The target is a DUF6314 domain-containing protein from Rhodobacterales, and the sequence used may be a single domain of it. Its site is formed by strands and neighbouring loops that mix aliphatic and aromatic side chains with charged ones. The binder is a nanobody, numbered sequentially along its chain. All structures and shifts in binding described here come from computation, not experiment.

Target sequence: MLTLADFAGTWRLHRTIEDHLGPPGRFEGVASLRPEGDGLRYREDGVLRLGDGPAMAAHRDYLWHHAGDLIEVRFPDGRPFHAFRPEGCAPGTDHPCGLDLYRVTYDVTAWPAWGTEWVVTGPAKDYRMRSAYRRA

Starting nanobody: QVKLEESGGGLVQAGGSLRLSCAASGRTFSLYAMGWFRQTPGKERELVAAIASGVDRTHYADSVKGRFTISRDNAKSTVYLQMNSLKPEDTAVYYCAADHLYYPDYYWGPGTQVTVSS

Here is the predicted structure of the unmutated complex.
Amino acid sequence: MLTLADFAGTWRLHRTIEDHLGPPGRFEGVASLRPEGDGLRYREDGVLRLGDGPAMAAHRDYLWHHAGDLIEVRFPDGRPFHAFRPEGCAPGTDHPCGLDLYRVTYDVTAWPAWGTEWVVTGPAKDYRMRSAYRRA
Amino acid sequence: QVKLEESGGGLVQAGGSLRLSCAASGRTFSLYAMGWFRQTPGKERELVAAIASGVDRTHYADSVKGRFTISRDNAKSTVYLQMNSLKPEDTAVYYCAADHLYYPDYYWGPGTQVTVSS
Repeated sequence: MLTLADFAGTWRLHRTIEDHLGPPGRFEGVASLRPEGDGLRYREDGVLRLGDGPAMAAHRDYLWHHAGDLIEVRFPDGRPFHAFRPEGCAPGTDHPCGLDLYRVTYDVTAWPAWGTEWVVTGPAKDYRMRSAYRRA
Repeated sequence: QVKLEESGGGLVQAGGSLRLSCAASGRTFSLYAMGWFRQTPGKERELVAAIASGVDRTHYADSVKGRFTISRDNAKSTVYLQMNSLKPEDTAVYYCAADHLYYPDYYWGPGTQVTVSS
């Protein structure tokens, strides 16, 4: 089973979005997990393109901490987002947000390559987002 | 970040029409699904209409189907709610919402009052 420290460092990030209600998406960028307090600060930066549309800069921050055998992921303001077990390929905890439901799976079976899959549903959302991480 | 500003609310007689607008500023508008919610005192906000980041995917509450139309103009970063055949039960504060495509970000406007008199 991996620990929080195993994720530290810089990762190349490739992401695809299979959207049933809009154009497909692709994201290319970099994610870093760096020590901050008693956990890691996750930061991703990259370029998103939807369909044949223009390239758009995108970034996001999260906070990662141990919660027993789980890794808890929080928004930068400390609100809970989700948690996952860093072992095998298993679902994390769901995140309801407004009328949307964000469901995640983490896959660390090919470590140090790892990935996530988000399945997101709501009144105006129906998409699957896959992210692949490899050491930079 | 996105900031939202509604306009077009007001007082209207039953059977009348009103058009709400919501201007968005900040991050790229095409990254957001957009919606209109409404709230009456003592009740939770309820979804009225939603439009996906593509302009041809819409969703409506049953109570407004056939009477209300949501649309968006991505070039102007604006979402609209055309409200026809208004009824007194449509009286509420109407809120514009922006819902990021793949980050769980949700932004609200300050709301605009719609009052439908008998």

At the outset, the binder's CDR3 makes most of the contacts. Its Pro104 sits among target Phe75, Phe81, His95, Cys97 and Tyr102, while its Asp99 and Asp105 form salt bridges with target Lys125 and Arg60. Each step alters the template, meaning the best design so far, and is compared with it.

In the Arg27Lys, Leu31Lys and Leu101Ala variant, predicted recognition of the target is poorer than in the starting template, which is kept. In that template, Arg27 in CDR1 has no stable contact, Leu31 lies against target Leu48, Leu50 and Met56, and Leu101 in CDR3 rests on target Tyr127. The variant cannot be placed reliably on the target. Giving up hydrophobic side chains may be costly, but the changes cannot be separated.

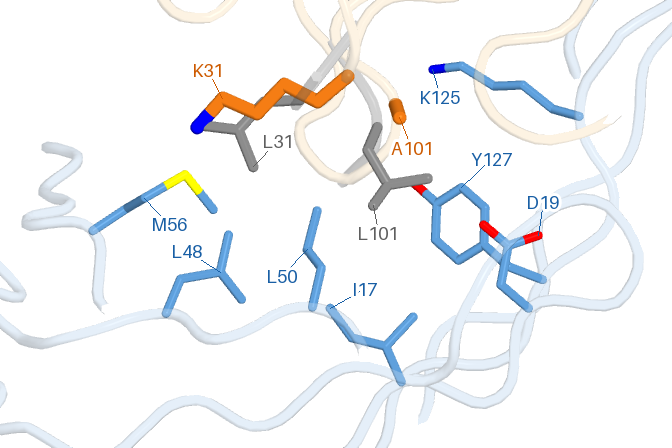
Leu31Lys and Leu101Ala near target Leu48, Leu50, Met56 and Tyr127, with old side chains gray, new ones orange and target residues blue. The close-ups each come from a single predicted structure, whose polar contacts are dashed; the text goes by what most predictions agree on, which may be fewer bonds.

Ala33Pro, placed in CDR1 of the template, is predicted to shift binding strongly for the better, and is carried forward. Either residue only grazes target Ala124. Elsewhere, binder Gly54 gains a backbone hydrogen bond with target Leu21 and binder Tyr102 bonds to target Asp19, while binder Asp99 no longer sits close to the like charge of target Asp100. Contacts with target Leu48 and Leu99 are lost. Proline restricts the backbone, so it may act by settling the loops.

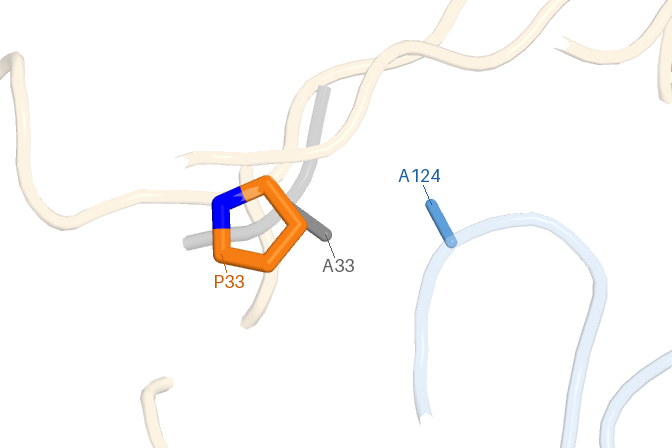
Ala33Pro beside target Ala124.

Once Gly54Phe is in CDR2, predicted affinity is higher, and this becomes the template. Glycine offered a backbone hydrogen bond to target Leu21, whereas the ring lies across target Gly22, Pro23 and Leu50. Binder Tyr102 also gains target Leu48, though binder His100 loses its bond to target Arg60. Covering this nonpolar patch plausibly accounts for the gain.

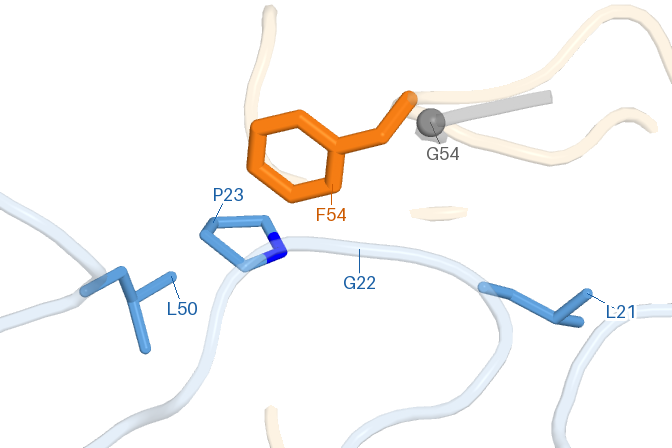
Gly54Phe with target Leu21, Gly22, Pro23 and Leu50.

The change under evaluation is now Tyr103Arg in CDR3, and the result is modelled as a looser binder than the template. Tyrosine hydrogen-bonds to target Glu44 and leans on target Arg60. Arginine bonds to the backbone of target His59 instead, bringing a positive charge beside Arg60, which may be unfavorable. The salt bridge from binder Asp105 to Arg60 also disappears, and the change is dropped.

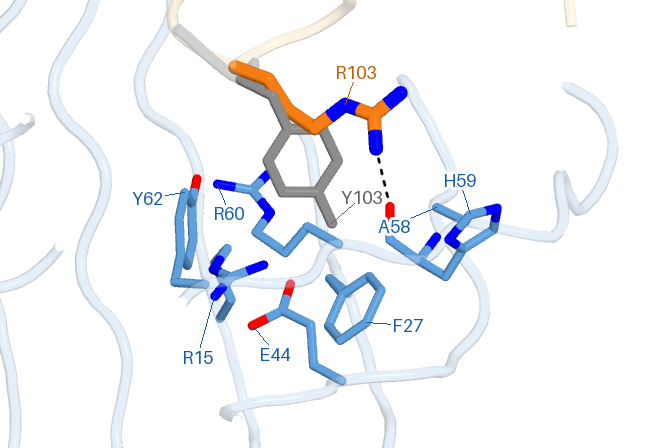
Tyr103Arg with target Glu44, His59, Arg60 and Tyr62.

The model suggests that Thr28Asn, His100Phe and Leu101Val together leave affinity far lower than before, so none is kept. Binder position 28 in CDR1 skims target Met56 either way. In CDR3, Phe100 lacks the histidine's light contact with target His59 and Arg60, and Val101 only brushes target Leu48 and Arg60. Binder Tyr102 and Tyr103 lose their packing with target Leu48 and Glu44, respectively. This hints at a disturbed loop without identifying the cause.

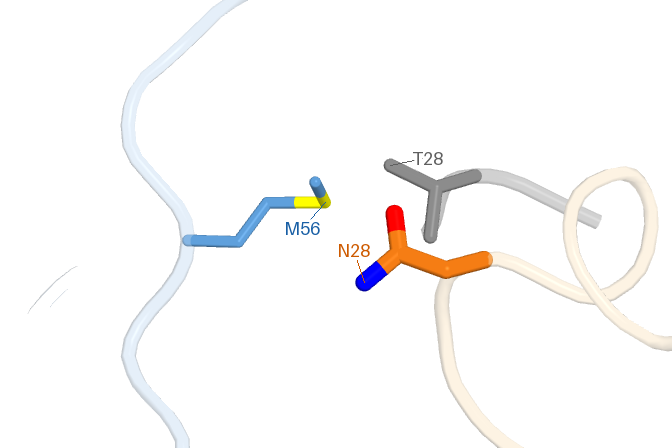
Thr28Asn beside target Met56.

With the Thr28Ile, Leu31Lys and Ala52Ser variant, binding is expected to decrease, and the template stands. Ile28 and, in CDR2, Ser52 lose faint contacts with target Met56 and Ala124. Lys31 still reaches Met56 but gives up target Leu50. A charged side chain probably suits this greasy patch less well than leucine, although Leu31Lys is not tested alone.

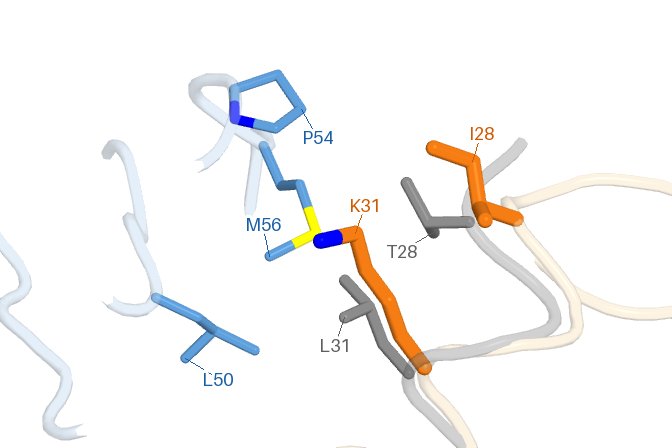
Leu31Lys and Thr28Ile with target Leu50, Pro54 and Met56.

In the Pro104Ser variant, computed recognition of the target is poorer than in the template, so proline stays. Serine keeps contact with target Phe81 and Tyr102 but no longer reaches target Phe75. A small polar side chain is likely a worse filling for this aromatic pocket, and it also leaves CDR3 more flexible.

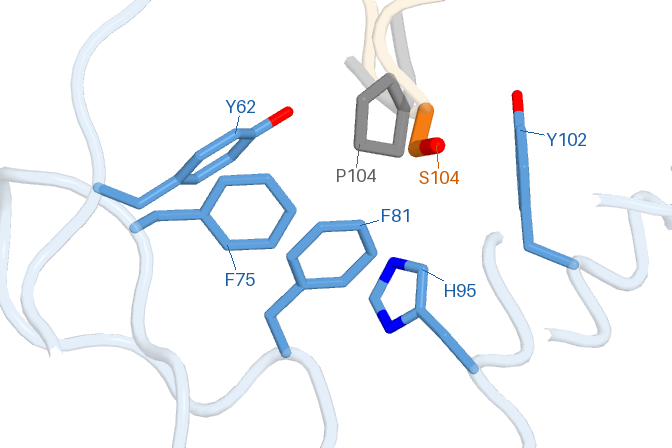
Pro104Ser among target Tyr62, Phe75, Phe81, His95 and Tyr102.

His59Arg, placed in CDR2, shifts predicted binding sharply for the worse and is discarded. Histidine rests against target Leu99 and Pro123. Arginine keeps Pro123 and hydrogen-bonds to its backbone, but loses Leu99, and binder Arg57 loses its own bond to that backbone. The new bond thus seems merely to replace an old one, and the contacts only partly explain so large a drop.

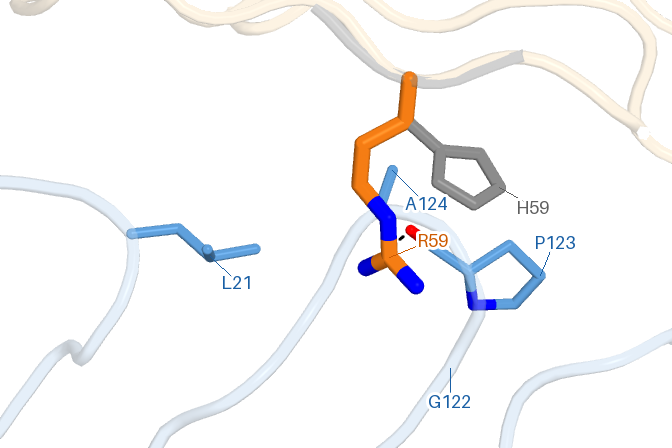
His59Arg with target Leu21, Gly122, Pro123 and Ala124, the old binder overlaid on the new pose.

Once Ser53Ala, Asp99Thr and Asp105Glu are in the sequence, affinity is predicted to be higher, and all three enter the template. Position 53 in CDR2 has no lasting contact before or after. In CDR3, Thr99 trades the salt bridge with target Lys125 for a hydrogen bond, and Glu105 lacks the bridge to target Arg60, only grazing target Cys97. Binder Pro33 and the backbone of binder His100 now engage Lys125, while binder Tyr103 gains target Tyr62 and loses its bond to target Glu44. A closer fit around Lys125 may outweigh the lost charge pairs, but this step cannot apportion credit.

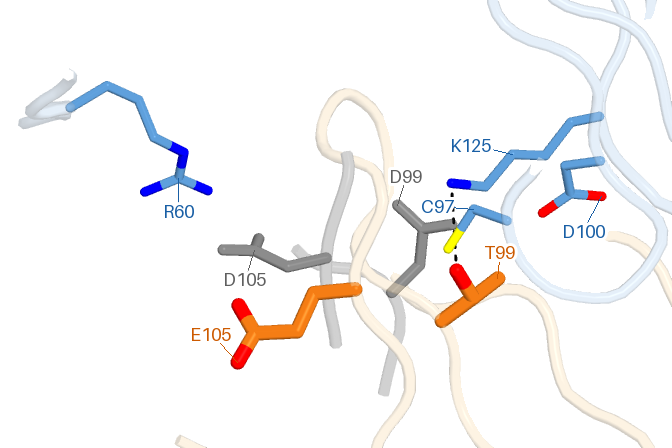
Asp99Thr and Asp105Glu with target Arg60, Cys97, Asp100 and Lys125.

Evaluating Glu105Ile gives a design predicted to bind about as tightly as the template, which keeps glutamate. Both side chains make only glancing contact with target Cys97. A charged and a hydrophobic residue fare alike, suggesting that this position now contributes little.

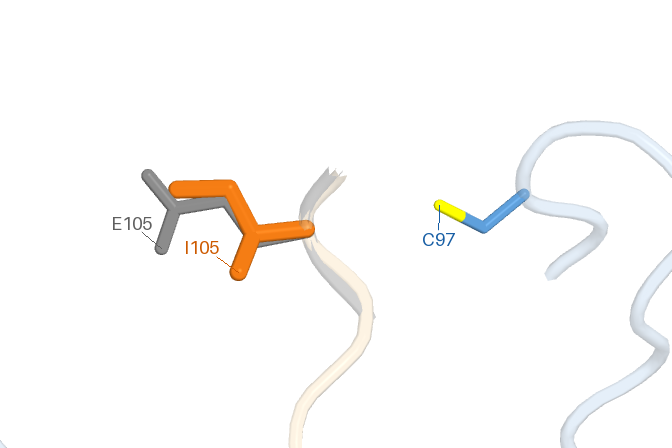
Glu105Ile beside target Cys97.

The model suggests that Leu101Tyr leaves affinity lower than before, and it is not adopted. Leucine lightly touches target Leu50, Lys125 and Tyr127, while tyrosine settles against target Leu48. Despite some new polar contacts elsewhere, binder Tyr102 loses its bond to target Asp19, and binder Tyr103 leaves target Tyr62 and Phe75. The larger ring appears to gain its own contact at its neighbours' expense.

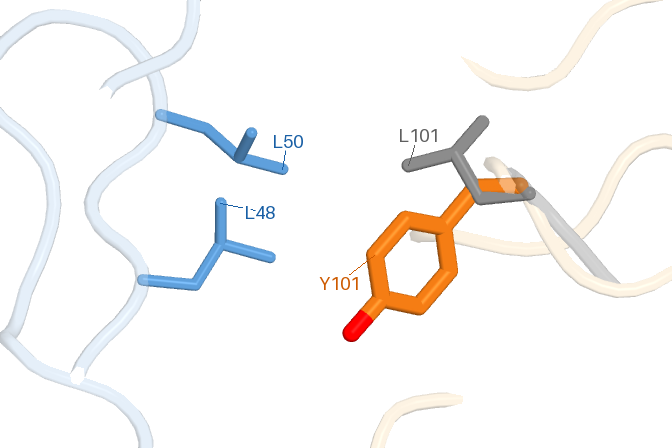
Leu101Tyr with target Leu48 and Leu50.

For the Thr99Asp variant, binding is expected to decrease, so threonine remains. Aspartate restores the salt bridge with target Lys125, but binder Pro33 and the backbone of binder His100 lose hold of that lysine. This reversal isolates position 99 and shows that the predictions prefer threonine here. A neutral side chain may let its neighbours close around Lys125 while avoiding repulsion from nearby target Asp100.

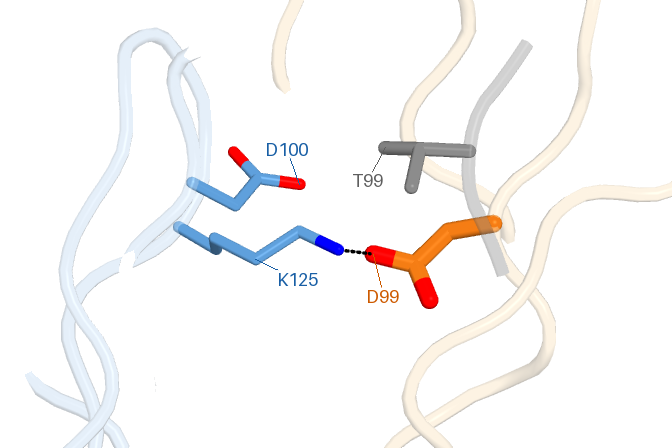
Thr99Asp with target Asp100 and Lys125.

In the Tyr103Pro variant, predicted recognition is far poorer, and the template is unchanged. Tyrosine lies against target Arg60, Tyr62 and Phe75, and its backbone hydrogen-bonds to target Tyr102 and Lys125. Proline retains only the Arg60 contact, and binder Tyr102 loses its bond to target Asp19. With neither an aromatic ring nor an amide hydrogen, proline probably disrupts both packing and backbone pairing.

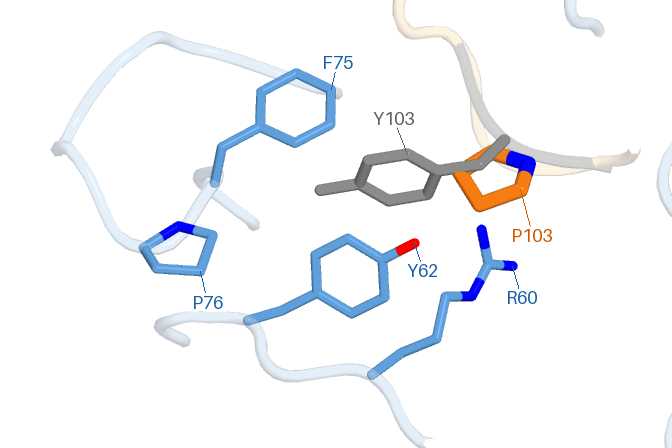
Tyr103Pro with target Arg60, Tyr62, Phe75 and Pro76.

Ala52Leu, placed in the template, is computed to shift binding very unfavorably and is set aside. Alanine sits against target Leu21, and leucine reaches target Ala124 as well. However, binder Val55 and Arg57 come away from Leu21, and binder Pro33 from target Lys125. The extra bulk likely wedges the surrounding residues off the surface.

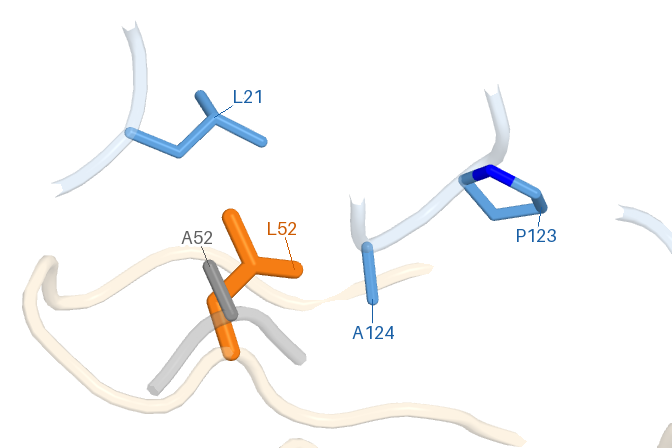
Ala52Leu with target Leu21, Pro123 and Ala124.

Once Tyr103Thr is in the sequence, predicted affinity is lower, so tyrosine is retained. Threonine preserves the backbone bonds to target Tyr102 and Lys125 but loses the packing with target Arg60, Tyr62 and Phe75. The drop is smaller than with proline, suggesting that ring and backbone each contribute.

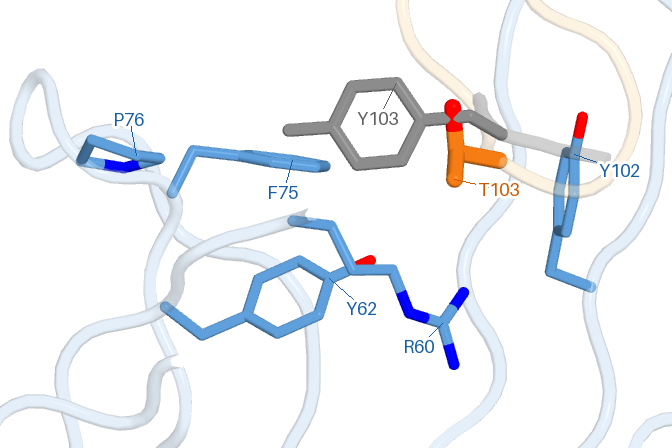
Tyr103Thr with target Arg60, Tyr62, Phe75 and Tyr102.

Arg57Tyr, His100Phe and Leu101Ala are evaluated together, and the outcome is a much looser binder in the model, leaving the template in place. Tyr57 in CDR2 touches target Leu21 as arginine did, and Ala101 meets target Ile17 and Tyr127. Phe100 lies against target Leu50, forfeiting the histidine's hydrogen bonds to target Arg60 and Lys125. Binder Tyr103 also loses target Tyr62 and Phe75. Both variants containing His100Phe fall steeply, but both also alter Leu101, so the cause stays uncertain.

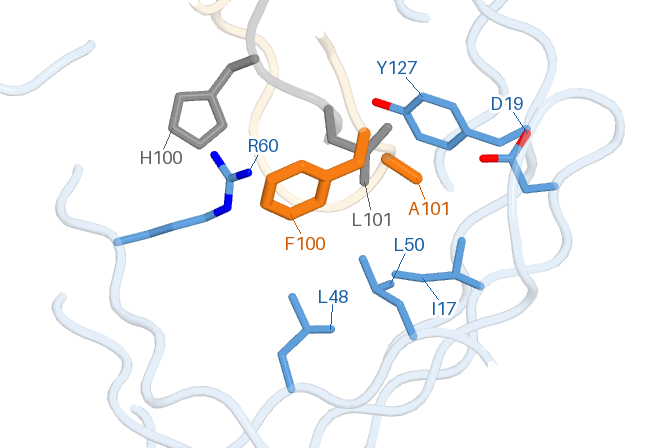
Leu101Ala and His100Phe with target Ile17, Leu50, Arg60 and Tyr127.

The model suggests that Tyr103Arg, tried on the current template, leaves affinity lower than before, and it is not kept. Arginine holds the backbone bonds and again reaches the backbone of target His59, but loses target Tyr62 and Phe75. As with threonine and proline, the missing aromatic ring is a likely cause, here perhaps compounded by charge repulsion from target Arg60.

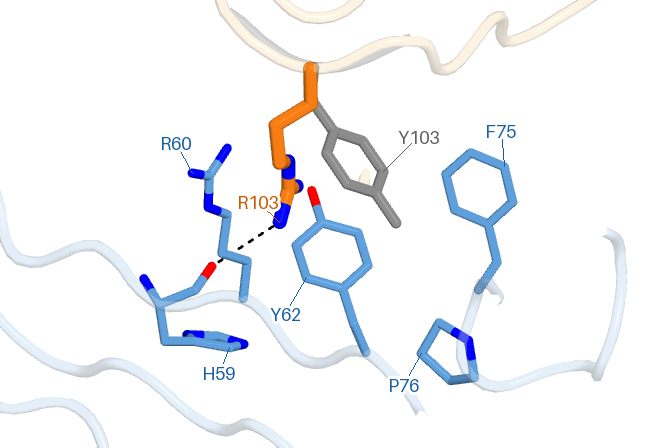
Tyr103Arg with target His59, Arg60, Tyr62 and Phe75.

The best design overall carries Ala33Pro, Ser53Ala, Gly54Phe, Asp99Thr and Asp105Glu. It is predicted to bind far better than the starting nanobody, with a confidently modelled interface.

Final nanobody: QVKLEESGGGLVQAGGSLRLSCAASGRTFSLYPMGWFRQTPGKERELVAAIAAFVDRTHYADSVKGRFTISRDNAKSTVYLQMNSLKPEDTAVYYCAATHLYYPEYYWGPGTQVTVSS

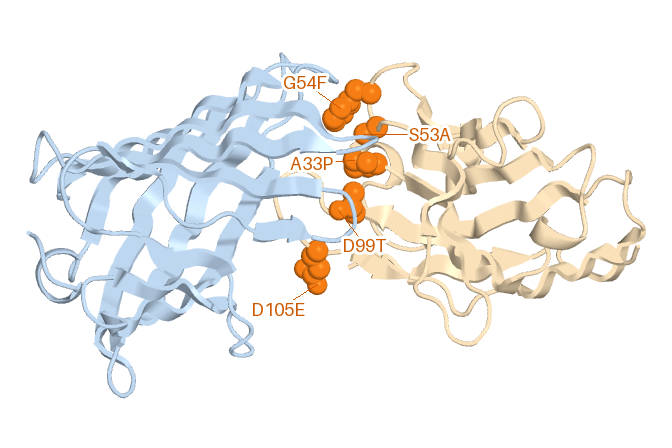
The whole final complex, with the target pale blue, the binder pale orange and side chains that differ from the start as orange spheres.

For this target, the predictions favor a CDR3 with tyrosine at 103 against target Arg60, Tyr62 and Phe75, and proline at 104 in the aromatic pocket around target Phe75 and Phe81. They prefer threonine to aspartate at 99, beside target Lys125. Binder His100 and Tyr102 add hydrogen bonds to target Arg60 and Asp19, though neither is varied alone, and position 105 accepts glutamate or isoleucine.

Outside CDR3, the predictions favor proline at 33, a small residue at 52 next to target Leu21, phenylalanine at 54 over target Pro23 and Leu50, and histidine at 59 against target Pro123. They disfavor added bulk at 52 or 101, arginine at 59, serine at 104 and loss of the ring at 103, with weaker evidence against lysine at 31 and phenylalanine at 100. In these models, a new salt bridge or contact tends not to pay when it pulls neighbouring residues off the target.